Designing an antibody Fv against a DUF1840 domain-containing protein

This site on a DUF1840 domain-containing protein from Vibrionaceae mixes hydrophobic side chains with acidic groups, an arginine and an exposed strand edge. A binder has to cover the nonpolar surface while finding partners for the polar groups it takes out of water. Every structure and binding outcome here comes from computational prediction, not measurement.

Target sequence: MLITFHSKGSNDITMFGDIAQQLIHMMGFCETVPGAIREEDIAQALKNLKDDINKAKQENKQSGITADSTIEPNPLDADLDDDEFEPEISLSVRAMPLITLLESAVNEKSYVMWE

Starting Fv: VH: EVQLVESGGGLVQPGGSLRLSCAASGFTFSDNAMNWVRQAPGKGLEWVGEIQTKWSSYTTHYAESVKGRFTISRDDSKNSLYLQMNSLKTEDTAVYYCAREEYVLVSPYAMSAYLDPWGQGTTVTVSS VL: DIVMTQTPLSLSVTPGQPASISCKSSQSLVYKNGLILLNWVLQKPGQSPQRLIYEGSKRFSGVPDRFSGSGSGTDFTLKISRVEAEDVGVYYCMQILDLKTFGQGTKLEIK

Folding the sequences together gives this model.
Amino acid sequence: MLITFHSKGSNDITMFGDIAQQLIHMMGFCETVPGAIREEDIAQALKNLKDDINKAKQENKQSGITADSTIEPNPLDADLDDDEFEPEISLSVRAMPLITLLESAVNEKSYVMWE
Amino acid sequence: EVQLVESGGGLVQPGGSLRLSCAASGFTFSDNAMNWVRQAPGKGLEWVGEIQTKWSSYTTHYAESVKGRFTISRDDSKNSLYLQMNSLKTEDTAVYYCAREEYVLVSPYAMSAYLDPWGQGTTVTVSS
Amino acid sequence: DIVMTQTPLSLSVTPGQPASISCKSSQSLVYKNGLILLNWVLQKPGQSPQRLIYEGSKRFSGVPDRFSGSGSGTDFTLKISRVEAEDVGVYYCMQILDLKTFGQGTKLEIK
Repeated sequence: MLITFHSKGSNDITMFGDIAQQLIHMMGFCETVPGAIREEDIAQALKNLKDDINKAKQENKQSGITADSTIEPNPLDADLDDDEFEPEISLSVRAMPLITLLESAVNEKSYVMWE
Repeated sequence: EVQLVESGGGLVQPGGSLRLSCAASGFTFSDNAMNWVRQAPGKGLEWVGEIQTKWSSYTTHYAESVKGRFTISRDDSKNSLYLQMNSLKTEDTAVYYCAREEYVLVSPYAMSAYLDPWGQGTTVTVSS
Repeated sequence: DIVMTQTPLSLSVTPGQPASISCKSSQSLVYKNGLILLNWVLQKPGQSPQRLIYEGSKRFSGVPDRFSGSGSGTDFTLKISRVEAEDVGVYYCMQILDLKTFGQGTKLEIK
């Protein structure tokens, strides 16, 4: 099942529902579909999501799951221009479109909804 | 190294039951939806079904050809995927593969999915 | 249910010559914002299937650039510009819009 995230002034984000529900939970909200986050709650949702992704990255480092060569490189990393490119942890790659949407929603003072 | 290893295949009579297992290693198993795909001798690939993660309450989906007879389950604490096959028919004879569902960014706004890796497969023969 | 139809089902090619495989779906595989939900999978003789192309045209890492995918809507094509011996196997298109469905497969052989 595909889920689409909407926010005022932003392009829609499309992802598979299992991943979308994981990320909604990490934002600190109920992963029911459809759903929404009010404008005043977006900054906290973004913080929660980023904190949970960072915790997951640290846990994978401690357990020895640091690079999965079967995961496609993130095409948004501008290839190898900055010389800091490394294969991302799968969760970080999955979260990037939603993080970008949430950052825009904070700046535009918009709610976010999904269906 | 990411690996999937199927087991539990064998010879079974029509109407019988068999349980397949898929052992996963080298990745965070609980983060990925998992799929079963089969291939009858000399035939093409046929998707059997999927099981999602805890974030969708382990929702399962099945191909119409197996619905009601096959059950997919997983045990995240054991990094294991299972296929319970009941009421087996001769047309269920196939090599059964497990495959990990993974995601790839297509643009800043869209994510696609794919199956990788695939296991080596386990053979099920349903014959009198 | 989305039906996937491949043509031809079998293809015999002289080494160094091009090959073309067609895949048609019973409904559009283009989702909102232009996402194309069509993948190509290769199964070499005696091996498990392996990833080849995603989003109709994008090659996975390690796939030679002689492979190219194209198409949108319901009509998709996989091309090999110059077939090599290592390209033998069965090629499947797979839709991922509504569950998953494979085409019948196209067996590529060397003459």

Binder residues carry H: for the heavy chain or L: for the light chain, and unprefixed residues belong to the target. Numbering is sequential along each chain and follows no antibody scheme. Each variant is built on and compared with the best design so far, initially the starting Fv.

The first variant combines H:Glu102Asp and L:Tyr31Met. In CDR-H3, H:Glu102 forms a salt bridge with Arg94, hydrogen-bonds to Ser90 and touches Ile71, close to the like-charged Asp68. In CDR-L1, L:Tyr31 covers Leu2 and Thr14. Introducing the pair is predicted to lower binding, and it is dropped. The aspartate keeps only the salt bridge, and the methionine touches only Thr14. Shorter reach or the missing ring could be responsible.

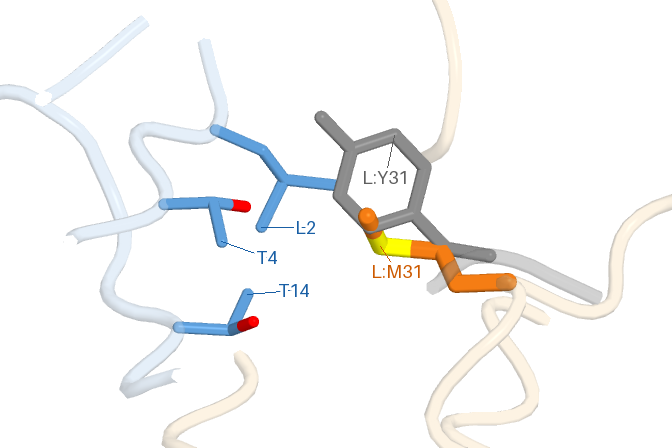
L:Tyr31Met near Leu2, Thr4 and Thr14, with the old binder laid onto the new pose, the old side chain gray, the new one orange and target residues blue. These views use one predicted model apiece and draw its polar contacts as dashes; the description keeps to bonds found in a majority of the models.

H:Ala110Val alters a CDR-H3 residue that grazes Thr14. The prediction is a probably worse binder, so the starting Fv stays. Valine makes no closer contact, while the Fv shifts, parting H:Arg100 from Asp68 and Thr70, and H:Glu102 from Ile71. The local contacts do not explain the shift.

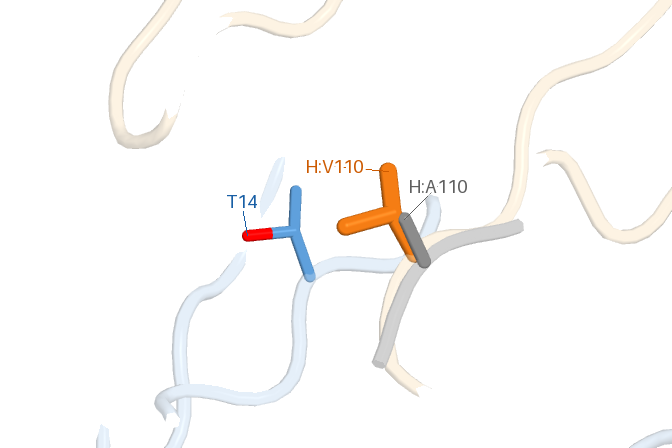
H:Ala110Val beside Thr14.

Next come H:Thr53Tyr and L:Ile96Tyr. H:Thr53 in CDR-H2 hydrogen-bonds to Asp18 through backbone and side chain, and L:Ile96 in CDR-L3 rests against Phe16. For predicted binding, the pair is about neutral and is not kept. H:Tyr53 bonds to Gln22, Arg94 and the Asp18 backbone, but H:Ser56 loses Asp18 and L:Tyr96 hardly reaches Phe16. Gains and losses may cancel.

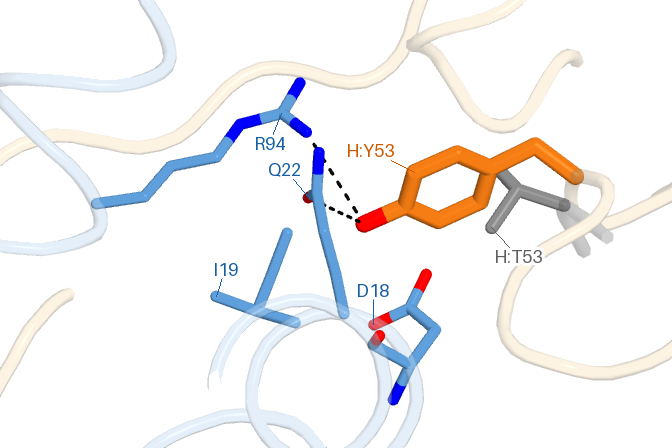
H:Thr53Tyr among Asp18, Ile19, Gln22 and Arg94.

L:Tyr31Trp and L:Leu97Trp replace the tyrosine over Leu2 and Thr14 and a CDR-L3 leucine that brushes Leu2. With these changes, modelled binding weakens, and neither is kept. L:Trp31 retains Leu2 but loses Thr14, L:Trp97 finds no lasting partner, and the Fv moves. Both replacements of L:Tyr31 cover less of these strands, suggesting that tyrosine fits well, although neither is tested alone.

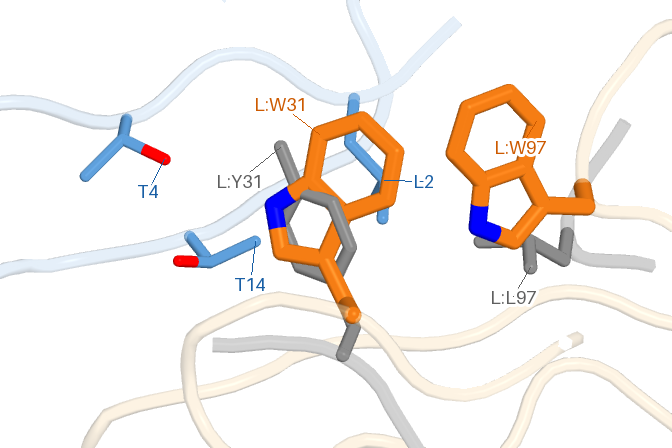
L:Tyr31Trp and L:Leu97Trp with Leu2, Thr4 and Thr14.

H:Tyr103Thr replaces a CDR-H3 ring lying against Phe16, Ile19 and Arg94. Introducing it is expected to lower binding, so tyrosine stays. Threonine hydrogen-bonds to Arg94 but gives up the packing, and the Fv settles differently. A small polar group apparently cannot substitute for a ring that spans both hydrophobic side chains and the arginine.

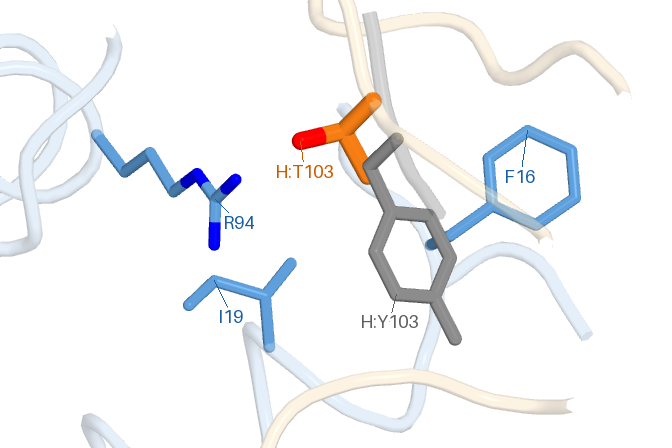
H:Tyr103Thr beside Phe16, Ile19 and Arg94.

L:Leu99Gly removes a CDR-L3 side chain that has no consistent contact with the target. The prediction marks it as probably neutral, and it is not adopted. Glycine makes no steady contact either, which likely explains the indifference.

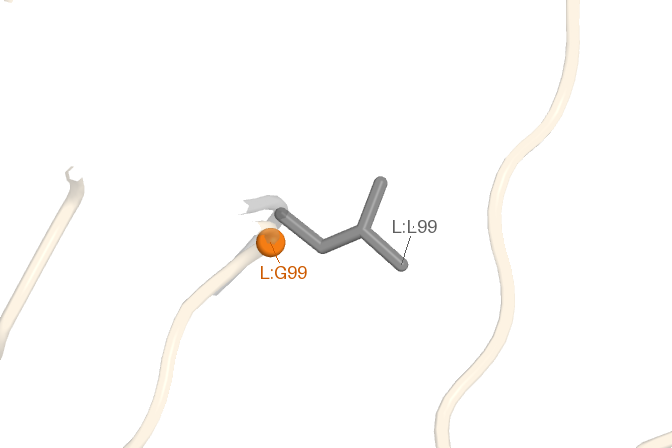
L:Leu99Gly, with no target residue near enough to draw.

H:Leu105Trp changes a CDR-H3 residue touching Asn74, Leu76, Val93 and Pro97. For computed binding, it is beneficial, and this becomes the best design so far. Tryptophan leaves Asn74 and Leu76 to reach from strand residues Ile13 and Met15 to helix residues Val93, Arg94 and Pro97, and it hydrogen-bonds to the Val93 backbone. The indole probably suits this spot because it offers a broad nonpolar face together with an NH donor.

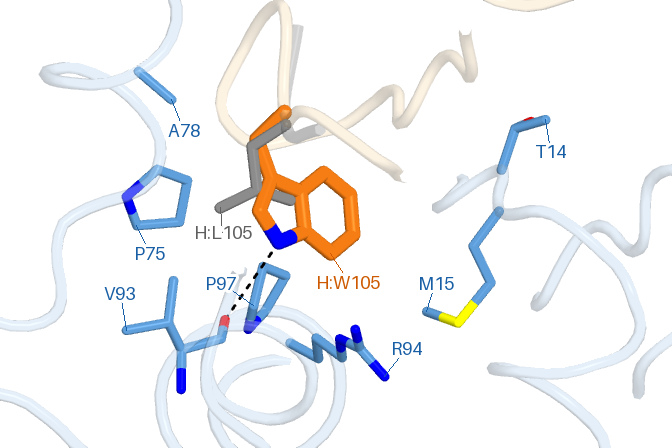
H:Leu105Trp with Thr14, Met15, Val93, Arg94 and Pro97.

H:Gln52Asn shortens a CDR-H2 amide that now only skims Met1 and Asp18. With it, predicted binding holds about steady, and glutamine is retained. Asparagine still skims Asp18, so neither amide seems to contribute much in this setting.

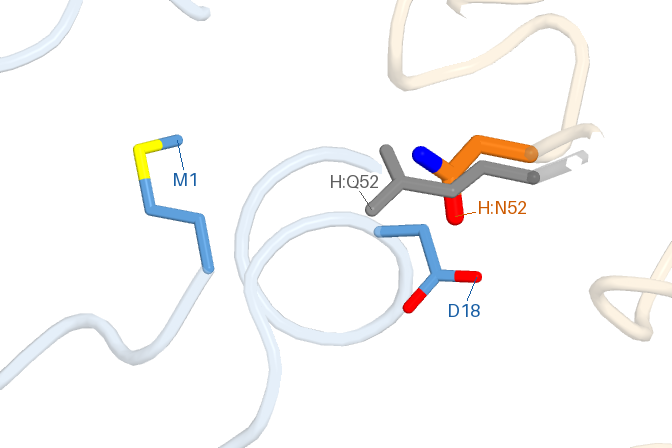
H:Gln52Asn near Met1 and Asp18.

H:Trp105Tyr and L:Phe60Asp replace the indole between strand and helix and a CDR-L2 ring that currently has no stable target contact. Introducing both is predicted to lower binding greatly, and they are discarded. H:Tyr105 touches only Pro97, and the Fv repositions. Losing the indole's reach is a plausible cause, but the added negative charge facing an acidic target may also matter.

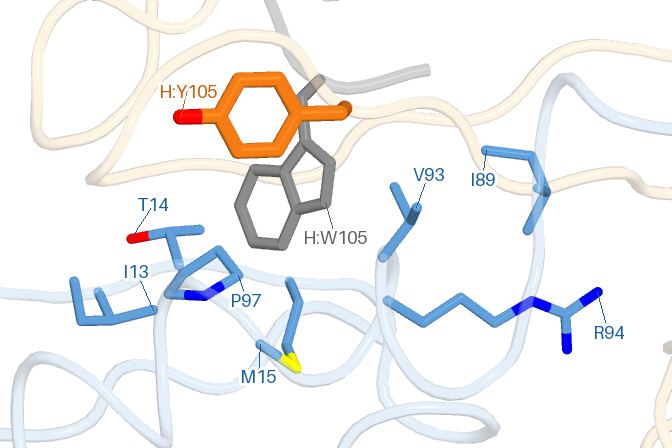
H:Trp105Tyr with Ile13, Met15, Val93, Arg94 and Pro97.

H:Pro108Gly changes a CDR-H3 proline in glancing contact with Pro97. The prediction is a probably far worse binder, so proline stays. The variant cannot be placed reliably on the target, leaving no contacts to interpret. Proline restricts the backbone whereas glycine frees it, so this residue may hold the loop in shape.

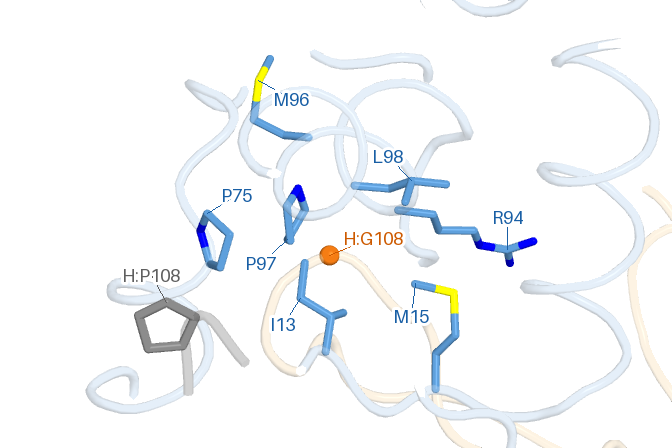
H:Pro108Gly, with the variant laid onto the earlier design's pose, near Ile13, Met15, Arg94 and Pro97.

H:Ala110Val now appears with L:Asn33Gln. The alanine grazes Thr14, and the CDR-L1 asparagine hydrogen-bonds to the Asp12 backbone. For modelled binding, the pair is beneficial, and both changes are carried forward. Glutamine keeps that bond and also reaches Thr14, while valine remains marginal. Elsewhere, H:Asp31 gains bonds to Gln22 and Arg94, and L:Lys32 loses its salt bridge with Glu115. The longer amide may help, but it is not tested alone, and valine may behave differently now that H:Trp105 is present.

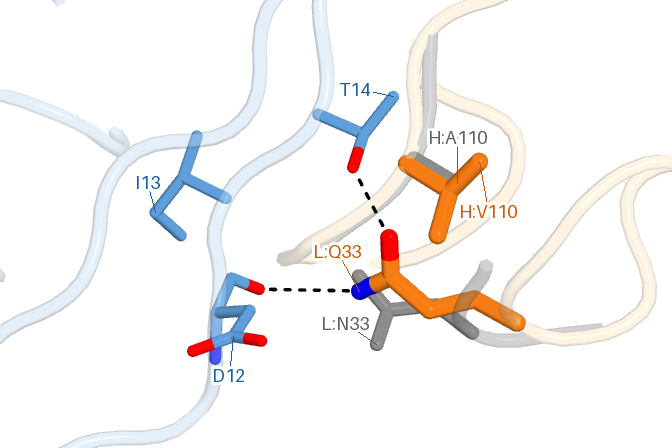
L:Asn33Gln and H:Ala110Val along Asp12, Ile13 and Thr14.

H:Ser112Ile enlarges a CDR-H3 residue that lightly meets Phe16. With it, predicted binding weakens sharply, and serine stays. Isoleucine does pack against Phe16, but H:Trp105 loses Ile13 and Met15, and H:Glu102 loses Ser90. The branched bulk seems to gain a local contact by displacing more valuable parts of the loop.

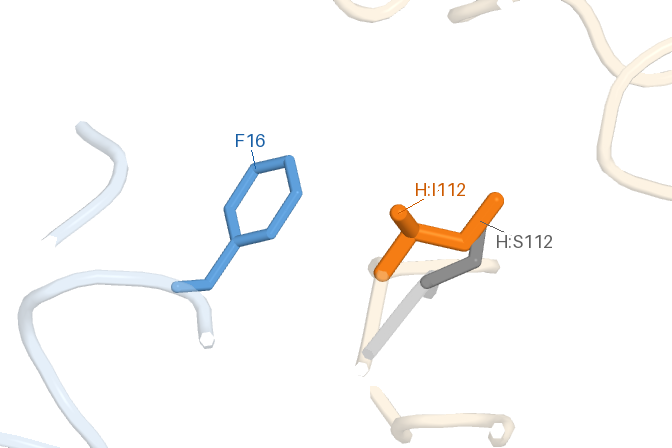
H:Ser112Ile beside Phe16.

H:Arg100Asn replaces a CDR-H3 arginine that, in the best design so far, forms a salt bridge with Asp68 and hydrogen-bonds to Thr70. Introducing it is predicted to raise binding, and it is kept. Asparagine has no steady target contact, but H:Val2 now meets Thr70, H:Asn32 bonds to Arg94 and H:Gln52 packs against Asp18, while bonds to Asn60 and Ser90 disappear. The smaller residue may let its neighbours settle closer, and salt bridges often repay little of their desolvation cost.

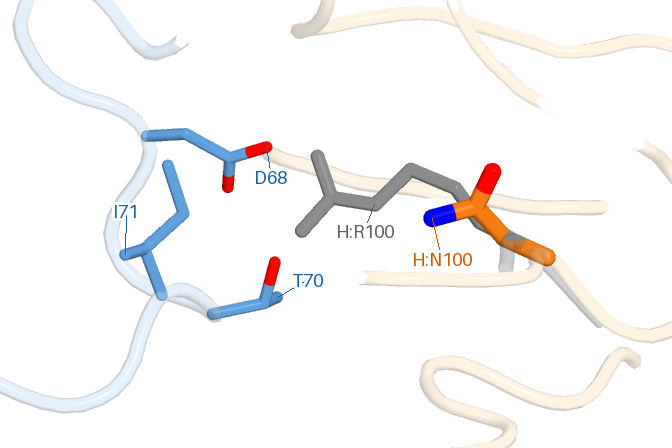
H:Arg100Asn near Asp68, Thr70 and Ile71.

H:Asp31His and H:Ala33Tyr both lie in CDR-H1. The aspartate bonds to Gln22 and, through its backbone, to Arg94, while the alanine just reaches Asp18. The prediction is a probably worse binder, and the pair is dropped. Histidine loses those bonds. Tyrosine covers Gly17 and Asp18 and bonds to the latter, but H:Val2 and H:Tyr114 let go of Thr70. Either the lost polar contacts or the added bulk could be the cause.

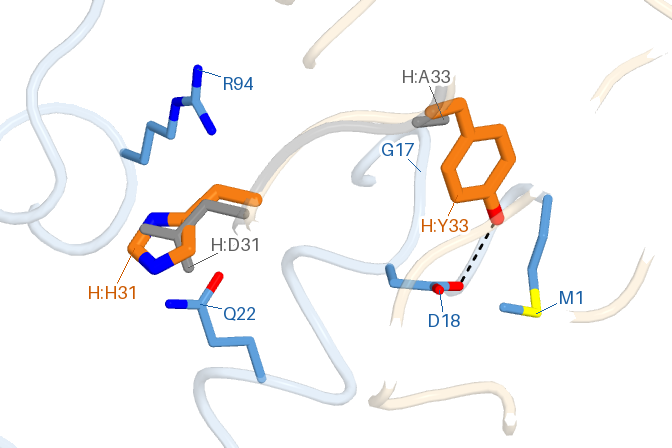
H:Asp31His and H:Ala33Tyr with Gly17, Asp18, Gln22 and Arg94.

The best design overall carries H:Arg100Asn, H:Leu105Trp, H:Ala110Val and L:Asn33Gln. It is predicted to bind far better than the starting Fv, with a confidently modelled interface.

Final Fv: VH: EVQLVESGGGLVQPGGSLRLSCAASGFTFSDNAMNWVRQAPGKGLEWVGEIQTKWSSYTTHYAESVKGRFTISRDDSKNSLYLQMNSLKTEDTAVYYCANEEYVWVSPYVMSAYLDPWGQGTTVTVSS VL: DIVMTQTPLSLSVTPGQPASISCKSSQSLVYKQGLILLNWVLQKPGQSPQRLIYEGSKRFSGVPDRFSGSGSGTDFTLKISRVEAEDVGVYYCMQILDLKTFGQGTKLEIK

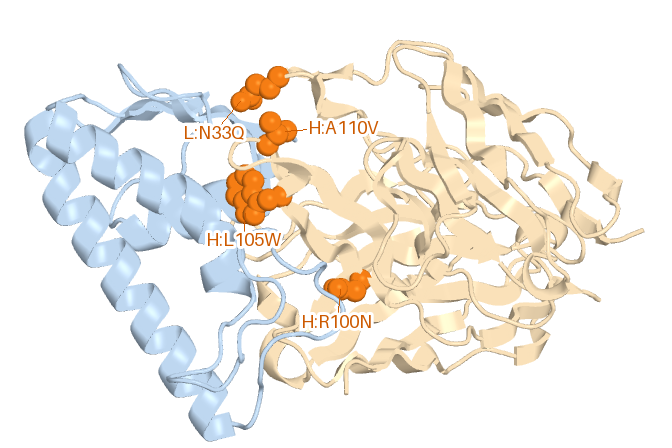
The final complex, with the target pale blue, the binder pale orange and side chains that differ from the start as orange spheres.

The predictions favor a binder whose CDR-H3 covers the hydrophobic surface between strand and helices. That means tryptophan at H:105, spanning Ile13, Met15, Val93 and Pro97, and tyrosine at H:103 against Phe16, Ile19 and Arg94. They also favor proline at H:108, small serine at H:112 and asparagine over arginine at H:100, although these residues scarcely touch the target. H:Tyr109 and H:Met111, neither of them varied, pair their backbones with that of Thr14.

Around this core, the favored design supplies polar partners: H:Thr53 and H:Ser56 for Asp18, H:Asp31 for Gln22, H:Glu102 for Arg94, L:Gln33 for Asp12 and Thr14, and L:Arg51 and L:Ser61 for Glu72. The rings of H:Trp55 and L:Tyr31 add packing, though no variant isolates any of these outer positions. The predictions argue against shrinking the core aromatics, loosening the CDR-H3 backbone, or adding bulk that wins a nearby contact at the expense of the tryptophan's seat.